# Minibinder mutations against a Rhododendron YqgF/RNase H-like domain-containing protein

Target, possibly one domain of the protein: MKYVKPFNLFQDLMKTKPLERGRLLGLDVGDKYVGLAVSDANNKIASPLSVLLRKKTNIDLMAGDFQNLVSELSLKGFIIGYPFDRSRSSPDAVQVKLLIDDLCKTGRLEGVRYTFWDECFTSKNVELLLKPLNLHPVLAKTMIDKFAAVGILQGYLDYVNRTLVLKSAG

Starting binder: SRLREAEERYVRREYRRFKREDPAYFRRVDARARDGEGPGAGERKFLLMLQILARFISTPEFQRFKRLYDENPEEGEAEERRRQ

Computed backbone of the complex, before any changes:
């Protein structure tokens, strides 16, 4: 995987014909799980996808999980939540970077570009949103992780689509 | 459609509830909005998130999962692993 600045990733994606353009994956990297969201075919709307168990002692299995998703969903880029309001040396920030570095070293995700985006919905915000559903605690956790990822990906999609329109207009 | 109307009612209700319970949220998000996001970005993102949530929880698949977890959490976890 290769880092690209947020808008440049989307610009490069838009240079491909619409039918070949591919989709984007949003990642909420937690300590034990990675929450996932995926864009629609037009790269406008994020939807909840799934949750992956982090396989910290076997990164090749985790790279395989992502490789399967890339193939099944025609993914071209990963939009990864990053705690920008915290120190780069914070445990949360370091853990995100370590996962990405480990995945890059496998060589199994060639052709995938990645960037970082703001976590505008905290876990507490998502918990507040889900509270009226009275979910079983286990289901609530997977929903929190999925919808944290939706927040990251949707925030990115809103930004890049609006920025593309503004630059075209003017 | 009737599904869209129910989704819109859900979104309006939950938006009002969230504003009461975390009124500073929208100001915090707007304060961090990037130049390309434009005015009202926080509210726009939040309303779209609620629309996505409303559609997701209305699916028969989610309703089946919710019932499974409520009645048998171990079986709900097993089903989740099969889908990963």
């Amino acid at each position: 995987m290769k880092y690209v600045k947020p808008f440049n990733l989307f610009q490069d994606l838009m240079k491909t014909k619409p039918l070949e353009r591919g989709r984007l994956l949003g990642l909420d990297v937690g300590d034990k799980y990675v929450g996932l969201a995926v864009s629609d075919a037009n790269n406008k709307i994020a939807s909840p996808l799934s949750v992956l168990l982090r396989k910290k002692t076997n990164i090749d299995l985790m790279a395989g999980d992502f490789q399967n998703l890339v193939s099944e969903l025609s993914l071209k880029g990963f939009i990864i939540g990053y705690p920008f309001d915290r120190s780069r040396s914070s445990p949360d920030a370091v853990q995100v970077k370590l996962l990405i570095d480990d995945l890059c070293k496998t060589g199994r995700l060639e052709g995938v570009r990645y960037t970082f985006w703001d976590e505008c919905f905290t876990s507490k915000n998502v918990e507040l949103l889900l509270k009226p559903l009275n979910l079983h605690p286990v289901l609530a956790k997977t929903m929190i992780d999925k919808f944290a990822a939706v927040g990251i990906l949707q925030g990115y999609l809103d930004y890049v689509n609006r920025t593309l329109v503004l630059k075209s207009a003017g | 459609s009737r599904l869209r109307e129910a989704e819109e009612r859900y979104v309006r209700r939950e938006y009002r509830r969230f504003k009461r319970e975390d009124p500073a949220y929208f100001r915090r998000v707007d304060a961090r909005a990037r130049d390309g996001e434009g005015p009202g970005a926080g509210e726009r993102k939040f309303l779209l998130m609620l629309q996505i949530l409303a559609r997701f929880i209305s699916t028969p698949e989610f309703q089946r999962f919710k019932r499974l977890y409520d009645e048998n959490p171990e079986e709900g976890e097993a089903e989740e692993r099969r889908r990963q």

All structures and effects were computed rather than measured, with each outcome drawn from a comparison of predicted interfaces.

## Phe62Met

The Phe62Met variant was predicted to engage the target far less strongly than the reference (the best design so far, here the starting binder). In binder helix 4, Phe62 had packed against target Met143. Methionine kept that contact and added Leu139, so the contacts did not explain the loss, though a rigid ring may have fitted better than a flexible chain.

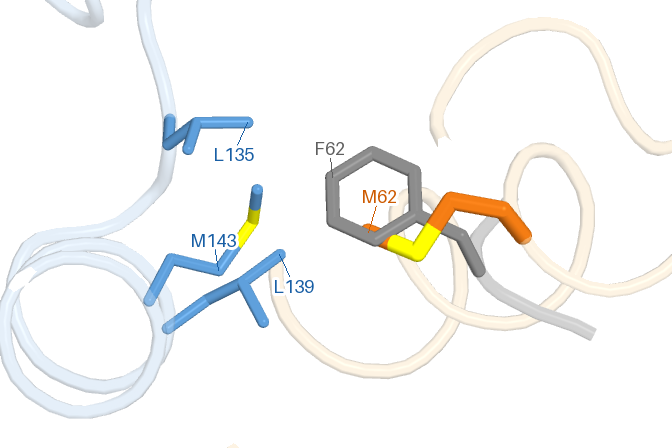
Phe62Met near target Leu135, Leu139 and Met143, with the old side chain gray, the new one orange and target residues blue. Throughout, dashed lines are the polar contacts of just the one model drawn; the discussion ignores those that don't recur across predictions.

## Leu48Arg

Leu48Arg helped predicted binding and became the reference. In binder helix 3, leucine had lain against target Ile45 and Gln154. Arginine gave up Ile45, kept Gln154 and formed a salt bridge with Asp158, suggesting that a long, charged side chain suited this polar patch. Elsewhere, binder Arg28 gained hydrogen bonds to target Asn125 and the Cys120 backbone, and binder Arg34 replaced Arg32 as the partner of target Asp118.

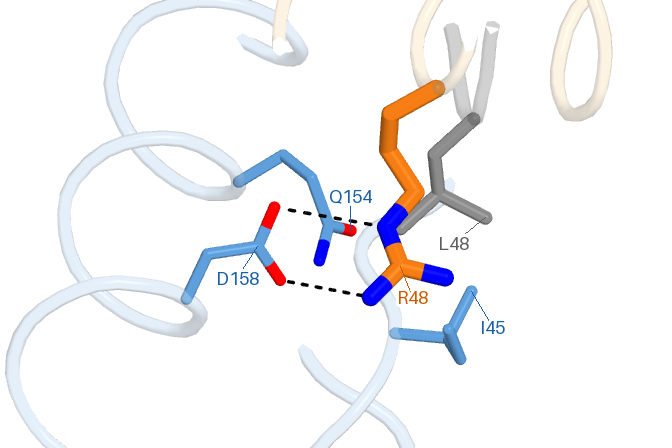
Leu48Arg with target Ile45, Gln154 and Asp158.

## Arg28Tyr, Leu53Glu, Phe56Arg and Phe62Leu

Predicted affinity fell steeply for this variant, which could not be placed reliably on the target. Binder Leu53 and Phe56, in helix 3, had covered a hydrophobic surface including target Leu130, Met143 and Phe147. Burying charges there was a plausible cause, although no mutation was isolated.

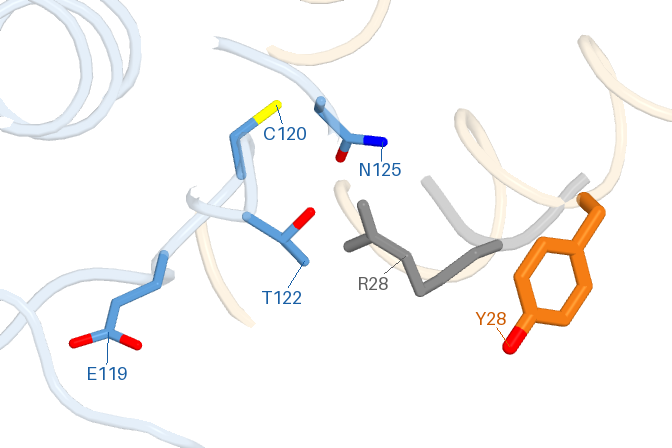
Arg28Tyr, overlaid on the reference pose, with target Glu119, Cys120, Thr122 and Asn125.

## Tyr10Phe, Tyr25Phe, Phe46Ala and Phe56Tyr

Carrying these mutations, the binder improved in predicted binding, and all four passed into the new reference. In helix 1, Phe10 settled against target Leu133, which tyrosine had only grazed. In helix 2, Phe25 added target Asn125 to its contacts with Cys120 and Phe121. In helix 3, Ala46 gave up target Leu129, while Tyr56 retained Pro48, Met143 and Phe147. Removing hydroxyls or relieving crowding may have allowed closer packing, but credit could not be divided.

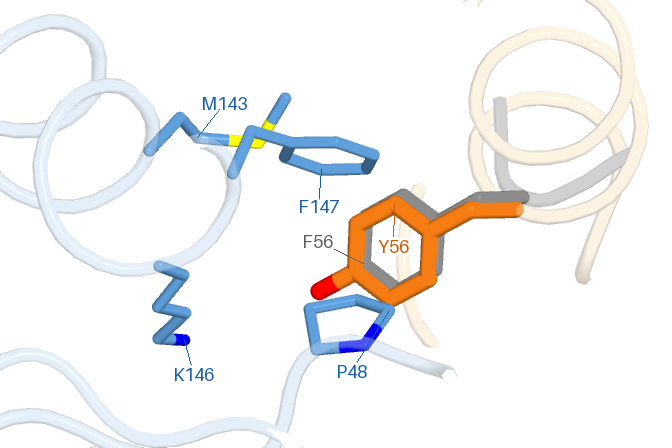
Phe56Tyr with target Pro48, Met143, Lys146 and Phe147.

## Asp22Glu, Arg28Tyr, Gly36Asp and Ala46Phe

This variant was predicted to engage the target less strongly than the reference. Glu22, in a binder loop, lost aspartate's hydrogen bond to target Asn125, and Tyr28 exchanged arginine's hydrogen bonds for packing on target Thr122. Binder Asp36 preserved the backbone bond to target Arg162, and Phe46 regained target Leu129. Weaker anchoring around Asn125 may have contributed.

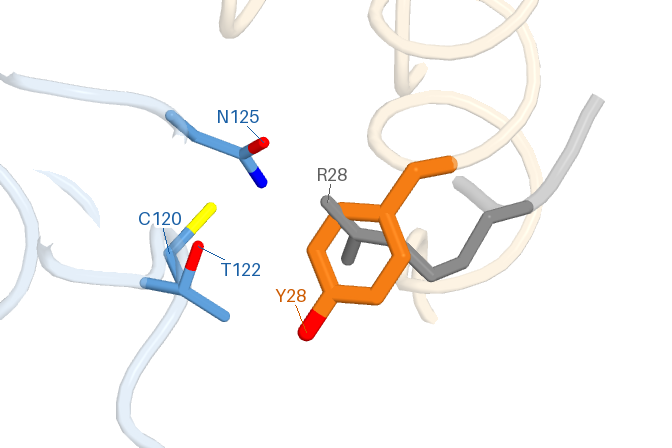
Arg28Tyr with target Cys120, Thr122 and Asn125, the old binder overlaid on the new pose.

## Phe10Gln, Asp22Glu, Phe25Leu and Leu50Ser

These changes hurt predicted binding badly. Binder Gln10 left target Leu133, Leu25 lost target Cys120 and Phe121, and Ser50 scarcely reached target Leu129. Glu22 again lacked the hydrogen bond to target Asn125. The smaller or more polar replacements probably left too much hydrophobic surface uncovered.

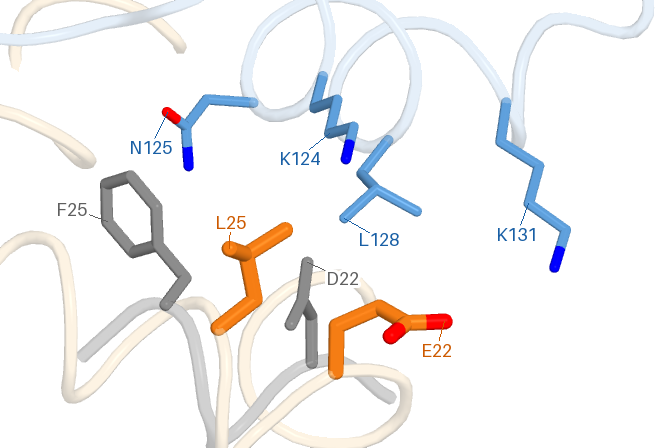
Phe25Leu and Asp22Glu with target Lys124, Asn125, Leu128 and Lys131, the old binder overlaid on the new pose.

## Arg17Lys, Phe25His, Arg28Leu and Phe62Gln

Predicted affinity dropped sharply, and no trustworthy binding arrangement emerged. Binder Arg17 and Arg28 had supplied hydrogen bonds, while Phe25 and Phe62 had rested on target Phe121 and Met143, respectively. Making both phenylalanines polar may have been costly, but the effects were inseparable.

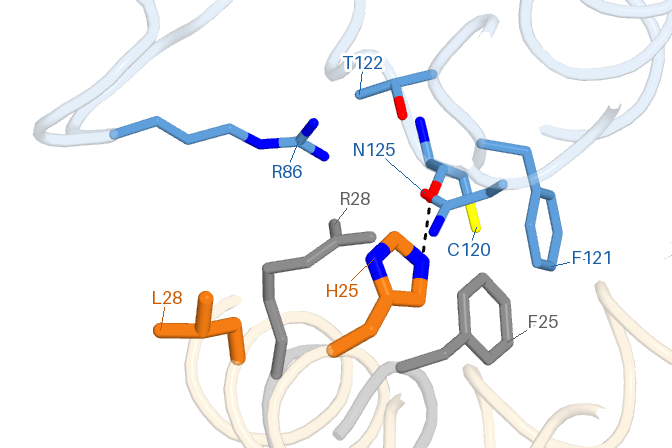
Phe25His and Arg28Leu with target Arg86, Cys120, Phe121, Thr122 and Asn125.

## Met49Phe

Carrying Met49Phe, the binder was essentially unchanged in predicted binding, so the reference stood. The ring, in helix 3, kept methionine's contacts with target Phe121 and Phe147 and added Val126 and Leu129. The site apparently had room for a larger hydrophobic group without rewarding it.

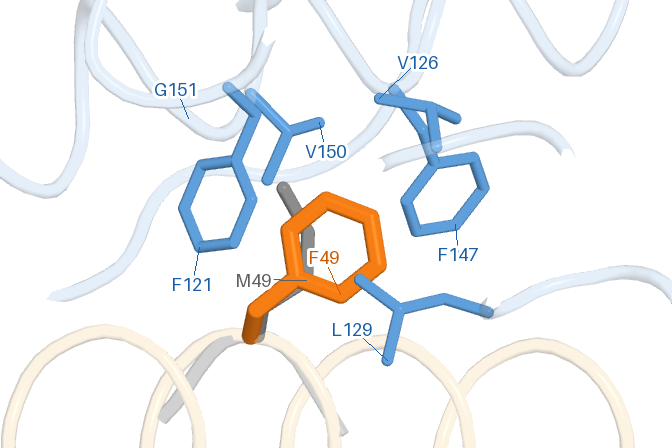
Met49Phe with target Phe121, Val126, Leu129, Phe147, Val150 and Gly151.

## Arg17Ser

The Arg17Ser variant was predicted to engage the target about as strongly as the reference, which was retained. In binder helix 1, arginine had hydrogen-bonded to the backbone of target Leu128 and leaned on Pro132. Serine made no consistent contact, implying that those interactions were dispensable.

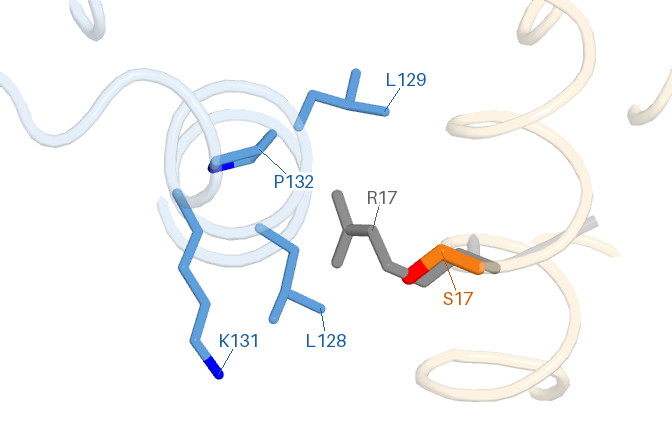
Arg17Ser with target Leu128, Leu129, Lys131 and Pro132.

## Arg32Glu

Arg32Glu hurt predicted binding severely, leaving the binder's position uncertain. In helix 2, arginine had formed a salt bridge with target Asp85, and target Asp118 lay nearby. Reversing the charge probably turned attraction into repulsion at this acidic patch.

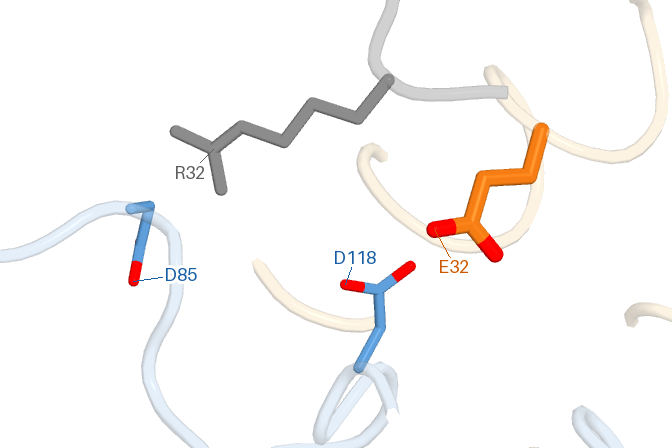
Arg32Glu, overlaid on the reference pose, with target Asp85 and Asp118.

## Phe18Asn, Phe25Leu, Met49Tyr and Tyr69Phe

Predicted affinity went far down for this variant. In binder helix 1, Asn18 kept target Leu129 but lost Asn125 and Leu128, while Leu25 shifted from target Cys120 and Phe121 toward Leu128 and Leu129. Tyr49 gained packing and a hydrogen bond to the target's Phe147 backbone, and Phe69 added target His136. Losing the neighboring binder rings at 18 and 25 may have outweighed those gains.

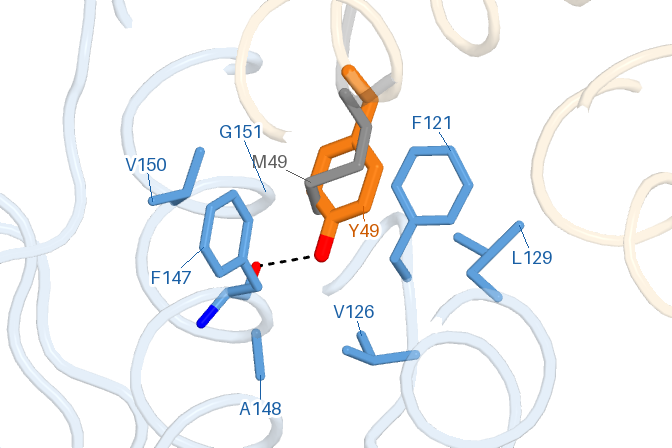
Met49Tyr with target Phe121, Val126, Leu129, Phe147, Ala148, Val150 and Gly151.

## Leu50Lys, Pro73Phe, Glu80Ala and Gln84Asn

Carrying these mutations, the binder was greatly impaired in predicted binding and had no dependable placement. Binder Leu50 had packed against target Leu129, a poor partner for a charge. The other changes affected positions that had met target His136, Lys146 and Ser50, so lysine remained only a suspect.

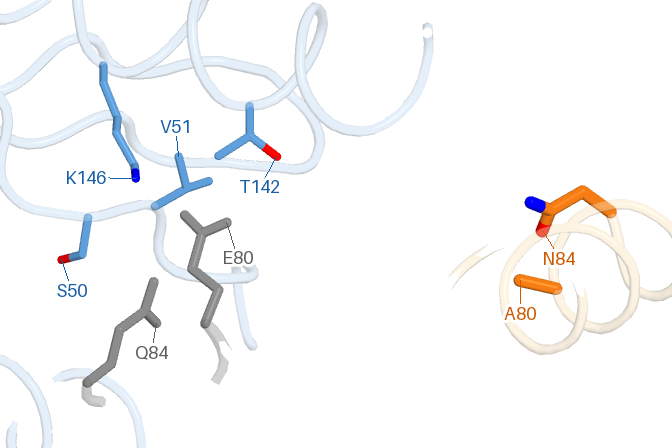
Gln84Asn and Glu80Ala, overlaid on the reference pose, with target Ser50, Val51, Thr142 and Lys146.

## Glu37Asn

The Glu37Asn variant was expected to engage the target about as strongly as the reference and was not kept. This binder loop residue traded packing on target Tyr159 for a hydrogen bond to Asp118. Binder Arg32 regained its salt bridge to that aspartate, while Arg34 left target Trp117 and Tyr159. The gains and losses seemingly balanced.

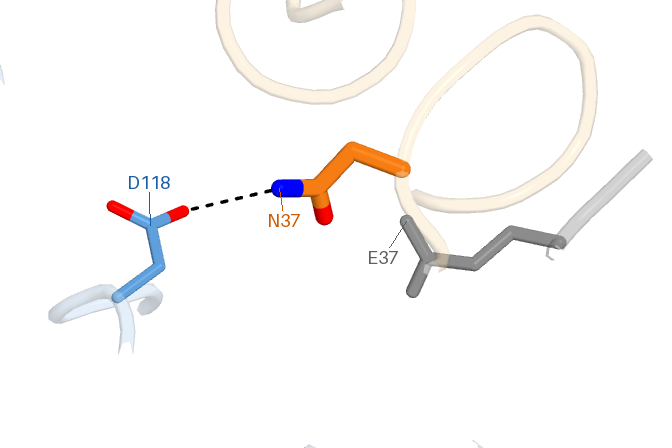
Glu37Asn with target Asp118, the old binder overlaid on the new pose.

## Lys66Arg

Lys66Arg was roughly neutral for predicted binding, leaving the reference in place. In binder helix 4, arginine preserved lysine's packing on target Leu135 and added a hydrogen bond to the Leu133 backbone. That bond may have offered little advantage over bonding to water.

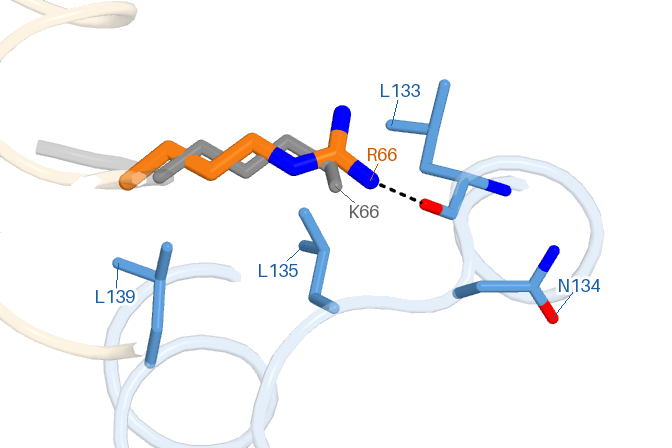
Lys66Arg with target Leu133, Asn134, Leu135 and Leu139.

## Arg48Trp, Met49Leu, Pro73Gln and Glu80Ala

Predicted affinity stayed about level, and the variant was not adopted. Binder Trp48 lost the salt bridge to target Asp158 but spread across Phe121, Gly151, Gln154 and Gly155, perhaps compensating through packing. Leu49 added target Val150, and Gln73 still met target His136. Ala80 gave up the salt bridge to target Lys146, which instead hydrogen-bonded to binder Tyr56. Neither salt bridge appeared essential in this combination.

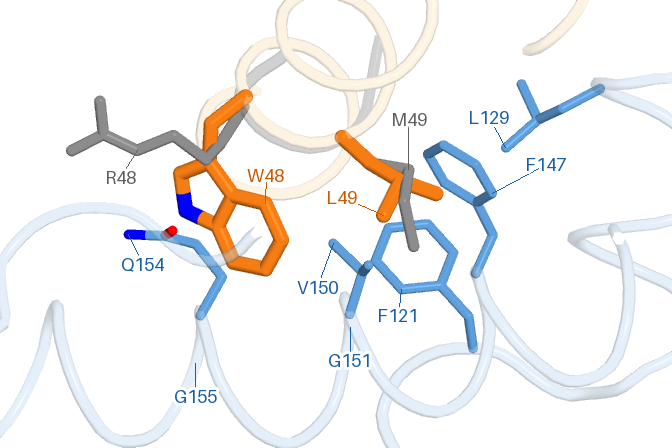
Met49Leu and Arg48Trp with target Phe121, Leu129, Phe147, Val150, Gly151, Gln154 and Gly155.

## Arg28Tyr, Arg34Gly, Gly42Ala and Ala46Val

Carrying these mutations, the binder was about equal to the reference in predicted binding and did not replace it. Binder Tyr28 lost arginine's hydrogen bonds, and Gly34 lost target Trp117, Asp118 and Tyr159. Position 42 made no steady contact either way, while Val46 packed against target Phe121. The contacts did not explain this tolerance, but it argued against blaming Arg28Tyr alone for the earlier declines.

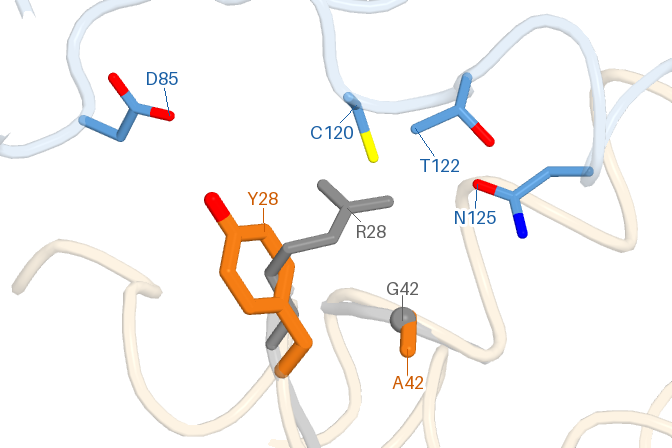
Arg28Tyr and Gly42Ala with target Asp85, Cys120, Thr122 and Asn125.

## The resulting design

The best design combined Leu48Arg with Tyr10Phe, Tyr25Phe, Phe46Ala and Phe56Tyr. Its interface was modelled with confidence, and its predicted binding was far better than the starting binder's.

Final binder: SRLREAEERFVRREYRRFKREDPAFFRRVDARARDGEGPGAGERKALRMLQILARYISTPEFQRFKRLYDENPEEGEAEERRRQ

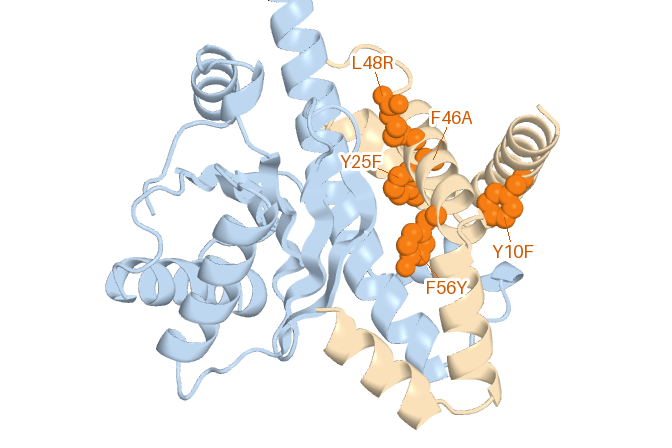
The final complex, with the target pale blue, the binder pale orange and side chains that differ from the start as orange spheres.

## What the predictions favored

The predictions favored broad hydrophobic coverage of target Phe121, Leu128, Leu129, Leu133, Met143 and Phe147. The binder supplied it with aromatic side chains at 10, 18, 25, 56 and 62 and leucines at 50 and 53. Only Phe62 was tested alone among these, and even methionine was a poor substitute. Position 49 accepted methionine or phenylalanine, and small side chains sufficed at 46.

At the polar patches, the predictions favored binder Arg32 facing target Asp85, and Arg48 over leucine beside target Asp158, although tryptophan served at 48 in one combination. Both variants that lengthened binder Asp22 lost its bond to target Asn125 and fared worse. Binder positions 17, 37 and 66 tolerated the single changes tried, as did 28, 34 and 80 within some combinations.

The changes to avoid were a negative charge at binder position 32, replacement of Phe62 and, on evidence from combined mutations, charged, polar or smaller side chains on the main hydrophobic contacts. Extra contacts alone did not reliably improve predicted binding.